# Nanobody variants against a Tsi6 domain-containing protein

The nanobody covers a mostly helical surface of a Tsi6 domain-containing protein from Gammaproteobacteria. This surface combines nonpolar side chains with several acidic ones and includes a short loop. All structures and binding effects described here are computed, and none was measured experimentally.

Target sequence: MDAKIAVELVCASLLGEHSIPVKIRTRDRVTEEEVNELFLAIDFLIRHYREQDAVPKNLALAFVDIYAGFSVAEGFYSEDEIKRYEAIGITLQEKAYDLFEGV

Starting nanobody: QVQLVESGGGVVQPGRSLRLSCAASGFTGTPLVMGWYRQAPGKQRELVARIYYFIDDTNYADSVKGRFTISRDNSKNTMYLQMNSLKPEDTAVYYCAARSVDEGYNFLDYWGQGTQVTVSS

Backbone model:
């Protein structure tokens, strides 16, 4: 298992030009597969950093705008899609607390 | 330059086995994920099996679970698909695929040219 690879996946999924937040804004499809891959990578990193008191800054940066990135205006998406994106955002915030929690 | 080259396809009888290989070259680091996809005539390309490089975990389509096994040999930069108990519905062109991330956090997708697998009496 390679933490560097997992950090790259998280950063690409949350910060890149084809990241999930960008797809939400451009109305591109966000698949269950890419969300699950992101969650797998974060869960690995939670375990990897549990005994450490620091994380890479790029990993921390990926979580700064989760609320804004996953909150969508009424009428932009169906009610089900809004709930789905908000649930993903809530899950990411919960994982961020686990990832950045002190020793 | 990244290249993915599939091999091991062919014509086999139902119930027999084949092993596909995907030789990967030109990667400067470890890919995020590699996998096998297949496309039968007139159908959409579908996932068969995927292996995640950052964890020791795999994903299989329901139609192949228990019959197919994805594996890799990092020393040879080669991914394998062991296909047991082959059925006529497994007939398709099989593609190797990989995903990496560049320095700007962009996903880069790579595909092989495909190898034909035909399962018939």
């Amino acid at each position: 298992m390679d933490a560097k690879i997992a950090v790259e996946l998280v950063c690409a999924s949350l910060l890149g030009e084809h990241s999930i937040p960008v797809k939400i804004r451009t109305r591109d499809r966000v698949t269950e597969e890419e969300v699950n891959e992101l969650f797998l990578a974060i869960d690995f990193l939670i375990r990897h950093y549990r005994e450490q008191d620091a994380v890479p800054k790029n990993l921390a940066l990926a979580f700064v705008d989760i609320y804004a990135g996953f909150s969508v205006a009424e009428g932009f998406y169906s009610e089900d899609e809004i709930k789905r994106y908000e649930a993903i955002g809530i899950t990411l915030q919960e994982k961020a607390y686990d990832l950045f929690e002190g020793v | 330059q990244v290249q993915l080259v599939e091999s091991g396809g062919g014509v086999v009888q139902p119930g027999r086995s084949l092993r596909l290989s995907c030789a990967a070259s030109g990667f400067t680091g470890t890919p995020l994920v590699m996998g096998w996809y297949r496309q039968a005539p007139g159908k959409q390309r579908e996932l068969v099996a995927r292996i995640y490089y950052f964890i020791d975990d795999t994903n299989y389509a329901d139609s192949v679970k228990g019959r197919f096994t994805i594996s890799r040999d990092n020393s040879k930069n080669t991914m394998y698909l062991q296909m047991n108990s082959l059925k006529p519905e497994d007939t398709a062109v099989y593609y190797c695929a990989a995903r990496s991330v560049d320095e700007g956090y962009n996903f880069l997708d790579y595909w092989g040219q495909g190898t034909q697998v035909t399962v018939s009496s």

Residues are numbered sequentially along each chain, without an antibody numbering scheme. Each round makes one or more swaps in the best design so far and is compared with it.

## CDR1 and CDR2 against the helices

Round 1 swaps F to T at position 54 in CDR2, where the ring rests against target I5, A6, L9, L40 and A41. Predicted affinity is lower. The variant cannot be placed reliably, so its contacts are unknown, but a small polar threonine probably covers this nonpolar patch poorly.

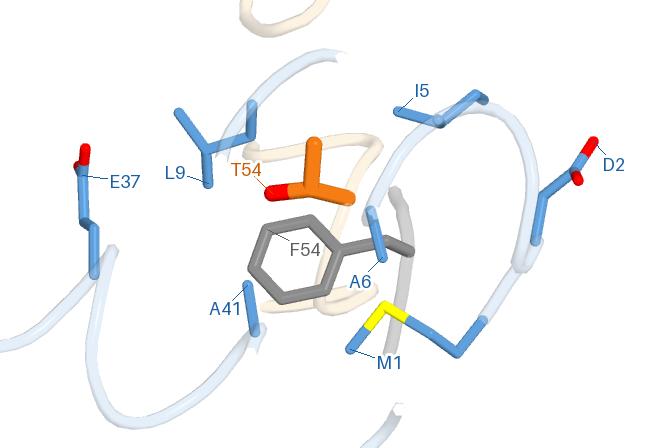
F to T at position 54 near target I5, A6, L9 and A41, with the old side chain gray, the new one orange and target residues blue. Throughout, dashed lines are the polar contacts of just the one model drawn; only those that persist from model to model count as bonds in the text.

Round 2 combines T to N at position 30 with Y to F at position 53. Binder T30 lies against target I5, while Y53 has no stable partner. Predicted affinity is about the same. N30 only grazes target I5, and F53 brushes target M1 and D2, suggesting that both positions are peripheral.

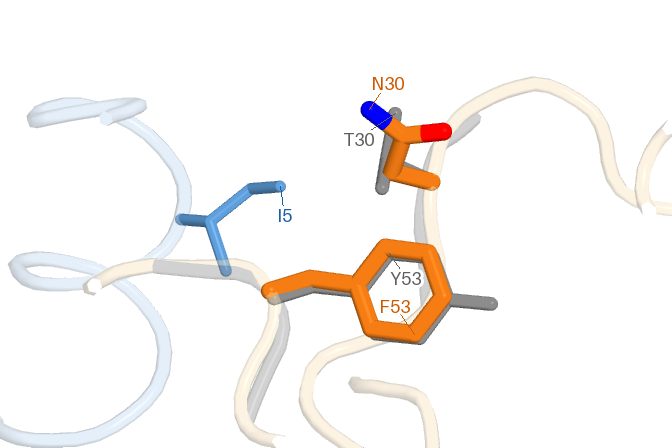
T to N at position 30 and Y to F at position 53, with target I5.

Round 3, still on the starting design, swaps V to K at position 33, a CDR1 site with no persistent target contact. Predicted affinity is much higher, and the swap is carried forward. The lysine forms salt bridges with target E33 and E37. Adding a positive charge beside these acids apparently outweighs two lost contacts, binder R50 with target E37 and binder F107 with target S13.

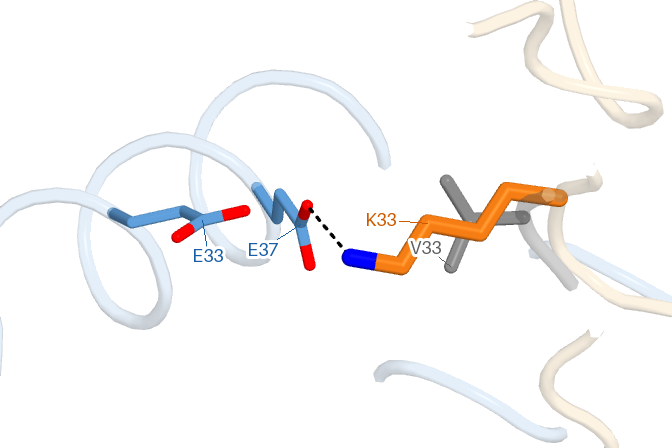
V to K at position 33, with target E33 and E37.

## The nonpolar patches under CDR2 and CDR3

Round 4 pairs D to R at position 57 with Y to R at position 105. Binder D57 skims target L40, while Y105 in CDR3 covers target C11, A12 and L15 and hydrogen-bonds to N58. The pair lowers predicted affinity. R57 settles against target L40, while binder Y52 and I55 lose that contact and I55 also leaves target F44. R105 keeps the packing but not the hydrogen bond. Either swap could be responsible.

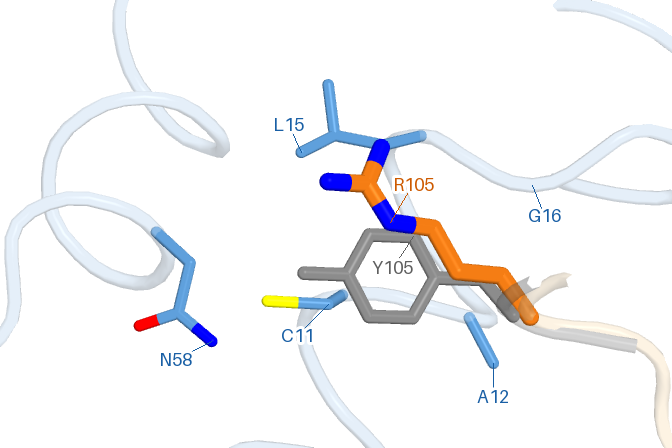
Y to R at position 105, with target C11, A12, L15 and N58.

Round 5 swaps F to V at position 54, removing the ring that spans target I5, A6, L9, L40 and A41. The variant has lower predicted affinity. Valine reaches only I5 and A6, and binder Y52 loses target L40. Although nonpolar, valine seems too short for the patch.

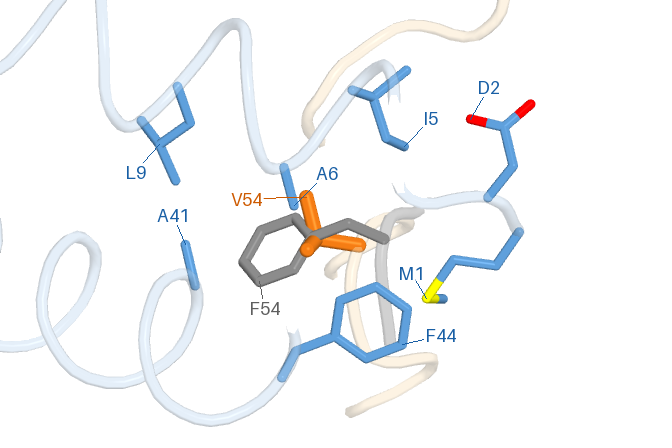
F to V at position 54, with target I5, A6, L9, A41 and F44.

## Around target I5 and the glutamate pair

Round 6 swaps Y to L at position 53, where the tyrosine now brushes target D2 and I5. Predicted affinity is essentially unchanged. Leucine makes only glancing contact with I5, which may explain the indifference, although binder K33 gains packing against target E37.

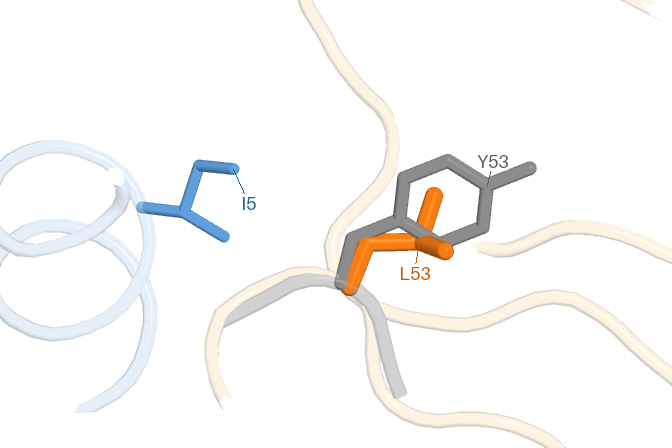
Y to L at position 53, with target I5.

In round 7, the swap is P to V at position 31, just within reach of target I5. Predicted affinity stays level. Valine is similarly marginal, and shifts elsewhere may cancel: binder K33 and F107 gain packing against target E37 and S13, respectively, while binder L32 and V101 lose target I5 and E8.

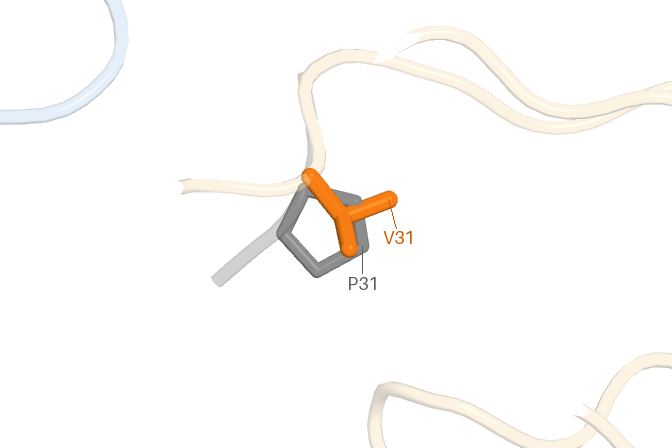
P to V at position 31, with no target residue near enough to be drawn.

Round 8 swaps K to G at position 33, replacing the lysine paired with target E33 and E37. Predicted affinity comes out lower. Glycine makes no lasting contact, and binder R50 regains its salt bridge to E37. That bridge apparently cannot make up for the lysine.

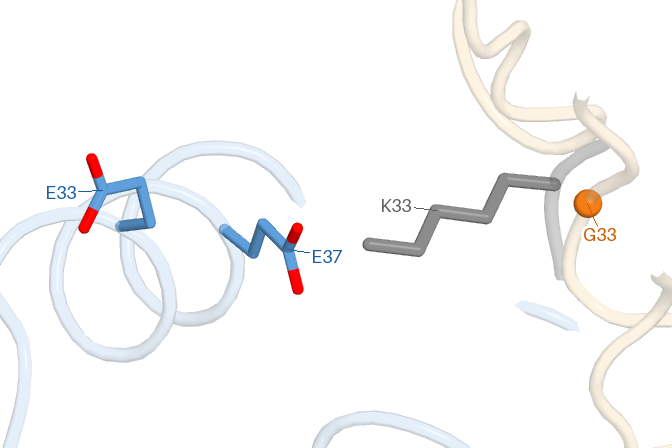
K to G at position 33, with target E33 and E37.

Round 9 swaps Y to F at position 53 alone, at the fringe of target D2 and I5. There is no clear change in predicted affinity. Phenylalanine keeps the same faint contacts, so the hydroxyl probably contributes little.

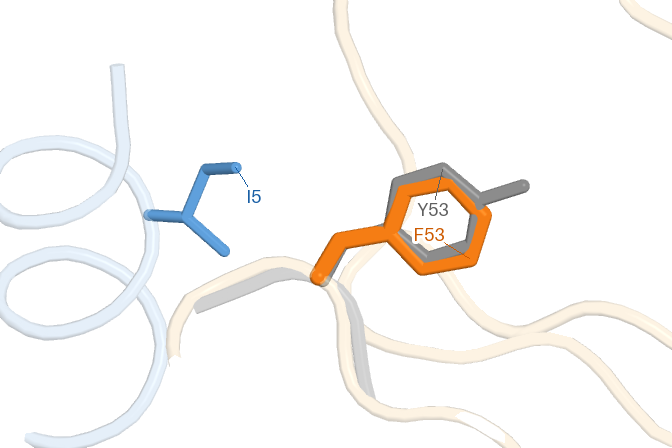
Y to F at position 53, with target I5.

## CDR2 along target E37, L40 and F44

The round 3 variant remains the best design so far. Round 10 swaps I to Y at position 55, which sits against target L40 and F44. This lowers predicted affinity. Tyrosine keeps L40 but loses F44, and binder Y52 and F54 both lose L40. The larger ring may crowd its neighbors off the helix.

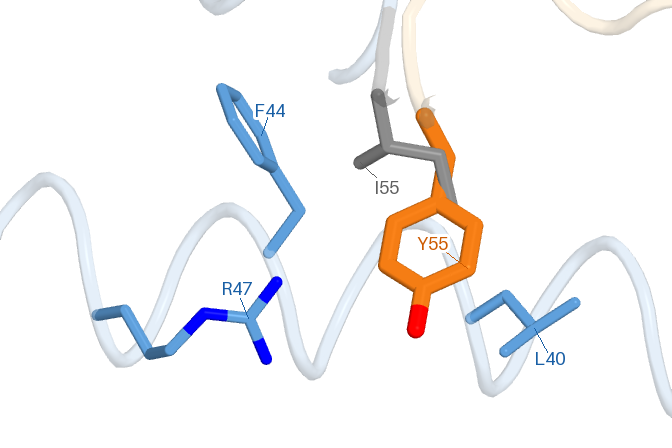
I to Y at position 55, with target L40, F44 and R47.

Round 11 swaps F to M at position 54, over target I5, A6, L9, L40 and A41. Predicted affinity is lower. Methionine reaches all the same residues, and only binder Y52's contact with L40 disappears, so the contacts explain little. A flat, rigid ring may fit better than a flexible chain.

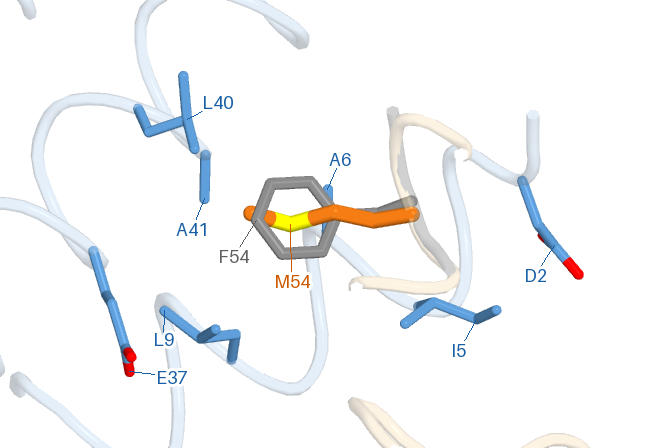
F to M at position 54, with target I5, A6, L9, L40 and A41.

Round 12 swaps Y to L at position 52, where tyrosine hydrogen-bonds to target E37 and leans on E37 and L40. Predicted affinity is higher, making this the best design so far. Leucine retains only the packing against E37. However, binder R50 recovers its salt bridge to E37, binder K33 presses against the same glutamate, and binder F54 reaches target D2. The smaller side chain plausibly gives its charged neighbors room.

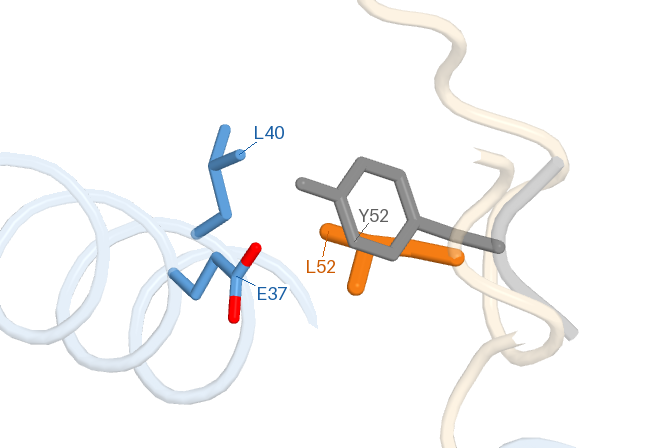
Y to L at position 52, with target E37 and L40.

Round 13 swaps R to Y at position 50, whose arginine now pairs with target E37. The result is lower predicted affinity. Tyrosine scarcely reaches E37, and binder F54 loses target D2. The missing positive charge is the likely cause.

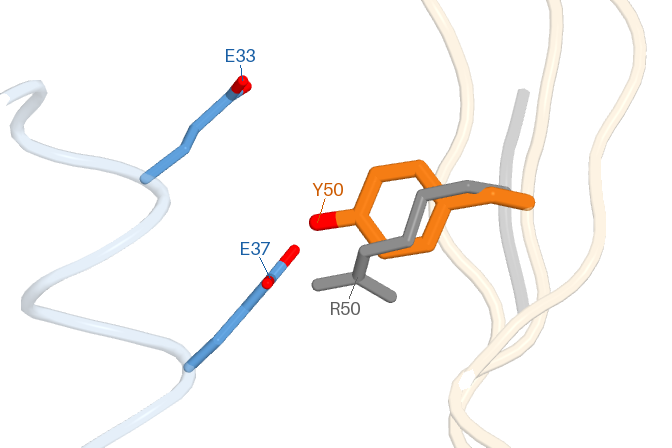
R to Y at position 50, with target E33 and E37.

## Target I5 to L15 and the neighboring E37

Round 14 swaps L to W at position 32, a CDR1 residue resting on target I5 and L9. Predicted affinity is similar, and leucine stays. Tryptophan keeps L9 and trades I5 for target E37, while binder F107 gains L9. These changes may offset one another.

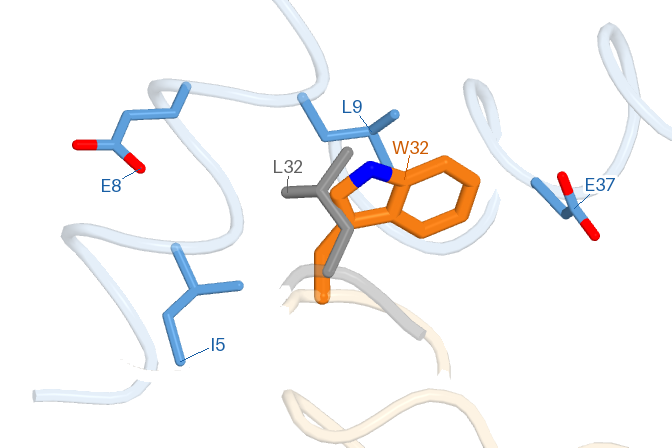
L to W at position 32, with target I5, E8, L9 and E37.

Round 15 combines L to V at position 32 with L to E at position 52. The first leucine touches target I5 and L9, and the second touches target E37. Predicted affinity is much lower. V32 keeps both contacts, and binder T30 and Y53 gain target E8 and I5, respectively. However, E52 puts a negative charge beside E37, binder R50 loses its salt bridge, and binder F54 loses target D2. Repulsion is a likely explanation, though this round does not separate the swaps.

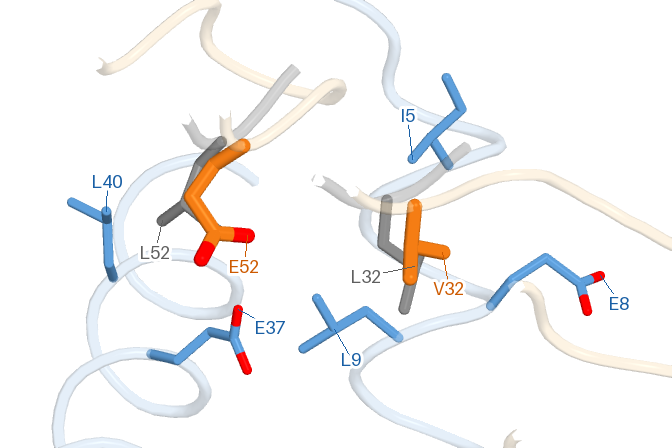
L to V at position 32 and L to E at position 52, with target I5, L9, E37 and L40.

Round 16 swaps Y to M at position 105, where tyrosine lies across target C11, A12 and L15 and hydrogen-bonds to N58. Methionine gives lower predicted affinity. It retains C11 and L15 but loses A12 and the hydrogen bond. Arginine also lacks that bond in round 4, consistent with a role for the tyrosine hydroxyl.

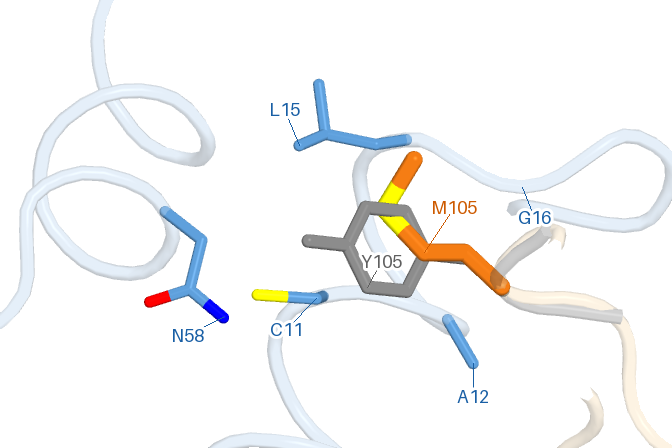
Y to M at position 105, with target C11, A12, L15 and N58.

Round 17 combines L to V at position 32 with Y to L at position 53. Binder L32 touches target I5 and L9, while Y53 only grazes target D2. Predicted affinity is higher, and both swaps are carried forward. V32 holds the same contacts, L53 sits against I5, and binder T30 gains target E8, although binder F54 loses D2. The smaller residues may together let the loops settle against the helix, but neither can take sole credit. The presence of V32 here also points to E52 as the liability in round 15.

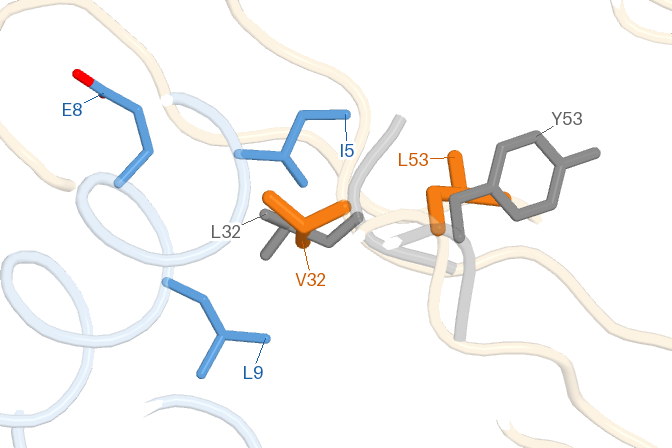
L to V at position 32 and Y to L at position 53, with target I5, E8 and L9.

Round 18 swaps L to P at position 52, where leucine rests against target E37. Predicted affinity is far lower. Proline loses that packing and only brushes target L40, although binder R50 gains a salt bridge to target E33. Proline's restricted backbone may distort CDR2, since the contacts alone do not explain so large an effect.

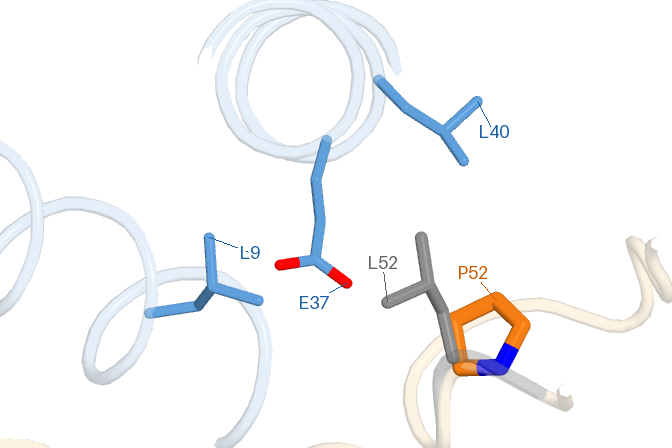
L to P at position 52, with target L9, E37 and L40.

## The whole interface

The best design overall comes from round 17. It carries L to V at position 32, V to K at position 33, and Y to L at positions 52 and 53. Its predicted affinity is much higher than that of the start, and its interface is modelled with confidence.

Final nanobody: QVQLVESGGGVVQPGRSLRLSCAASGFTGTPVKMGWYRQAPGKQRELVARILLFIDDTNYADSVKGRFTISRDNSKNTMYLQMNSLKPEDTAVYYCAARSVDEGYNFLDYWGQGTQVTVSS

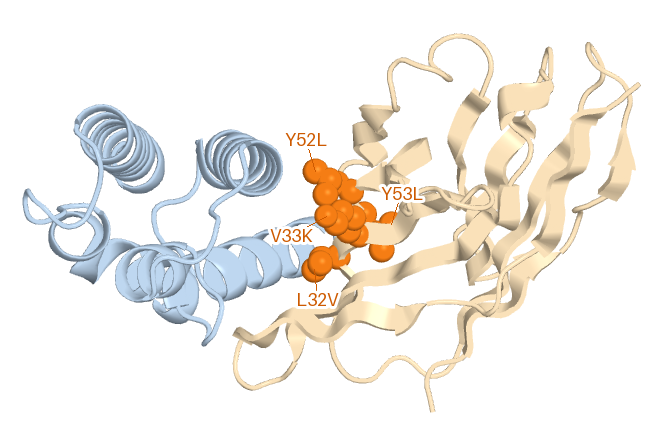
The final complex, with the target pale blue, the binder pale orange and side chains that differ from the start shown as orange spheres.

The predictions favor positive charge at binder positions 33 and 50, both facing target E37, with leucine beside them at position 52. They favor phenylalanine at position 54 to span the nonpolar patch from target I5, A6 and L9 to L40, A41 and F44, and isoleucine at position 55 against F44.

In CDR3, they favor tyrosine at position 105, which combines packing with a hydrogen bond to target N58. Binder V101, N106 and F107 also touch the target, N106 through a hydrogen bond to the backbone of target E17, but alternatives there are untested. Binder positions 30, 31, 32 and 53 are more tolerant, with V32 and L53 preferred as a pair.

The swaps to avoid, according to the predictions, are those that remove either positive charge, put an acid or proline at position 52, replace the rings at positions 54 and 105, or bring a bulky tyrosine to position 55.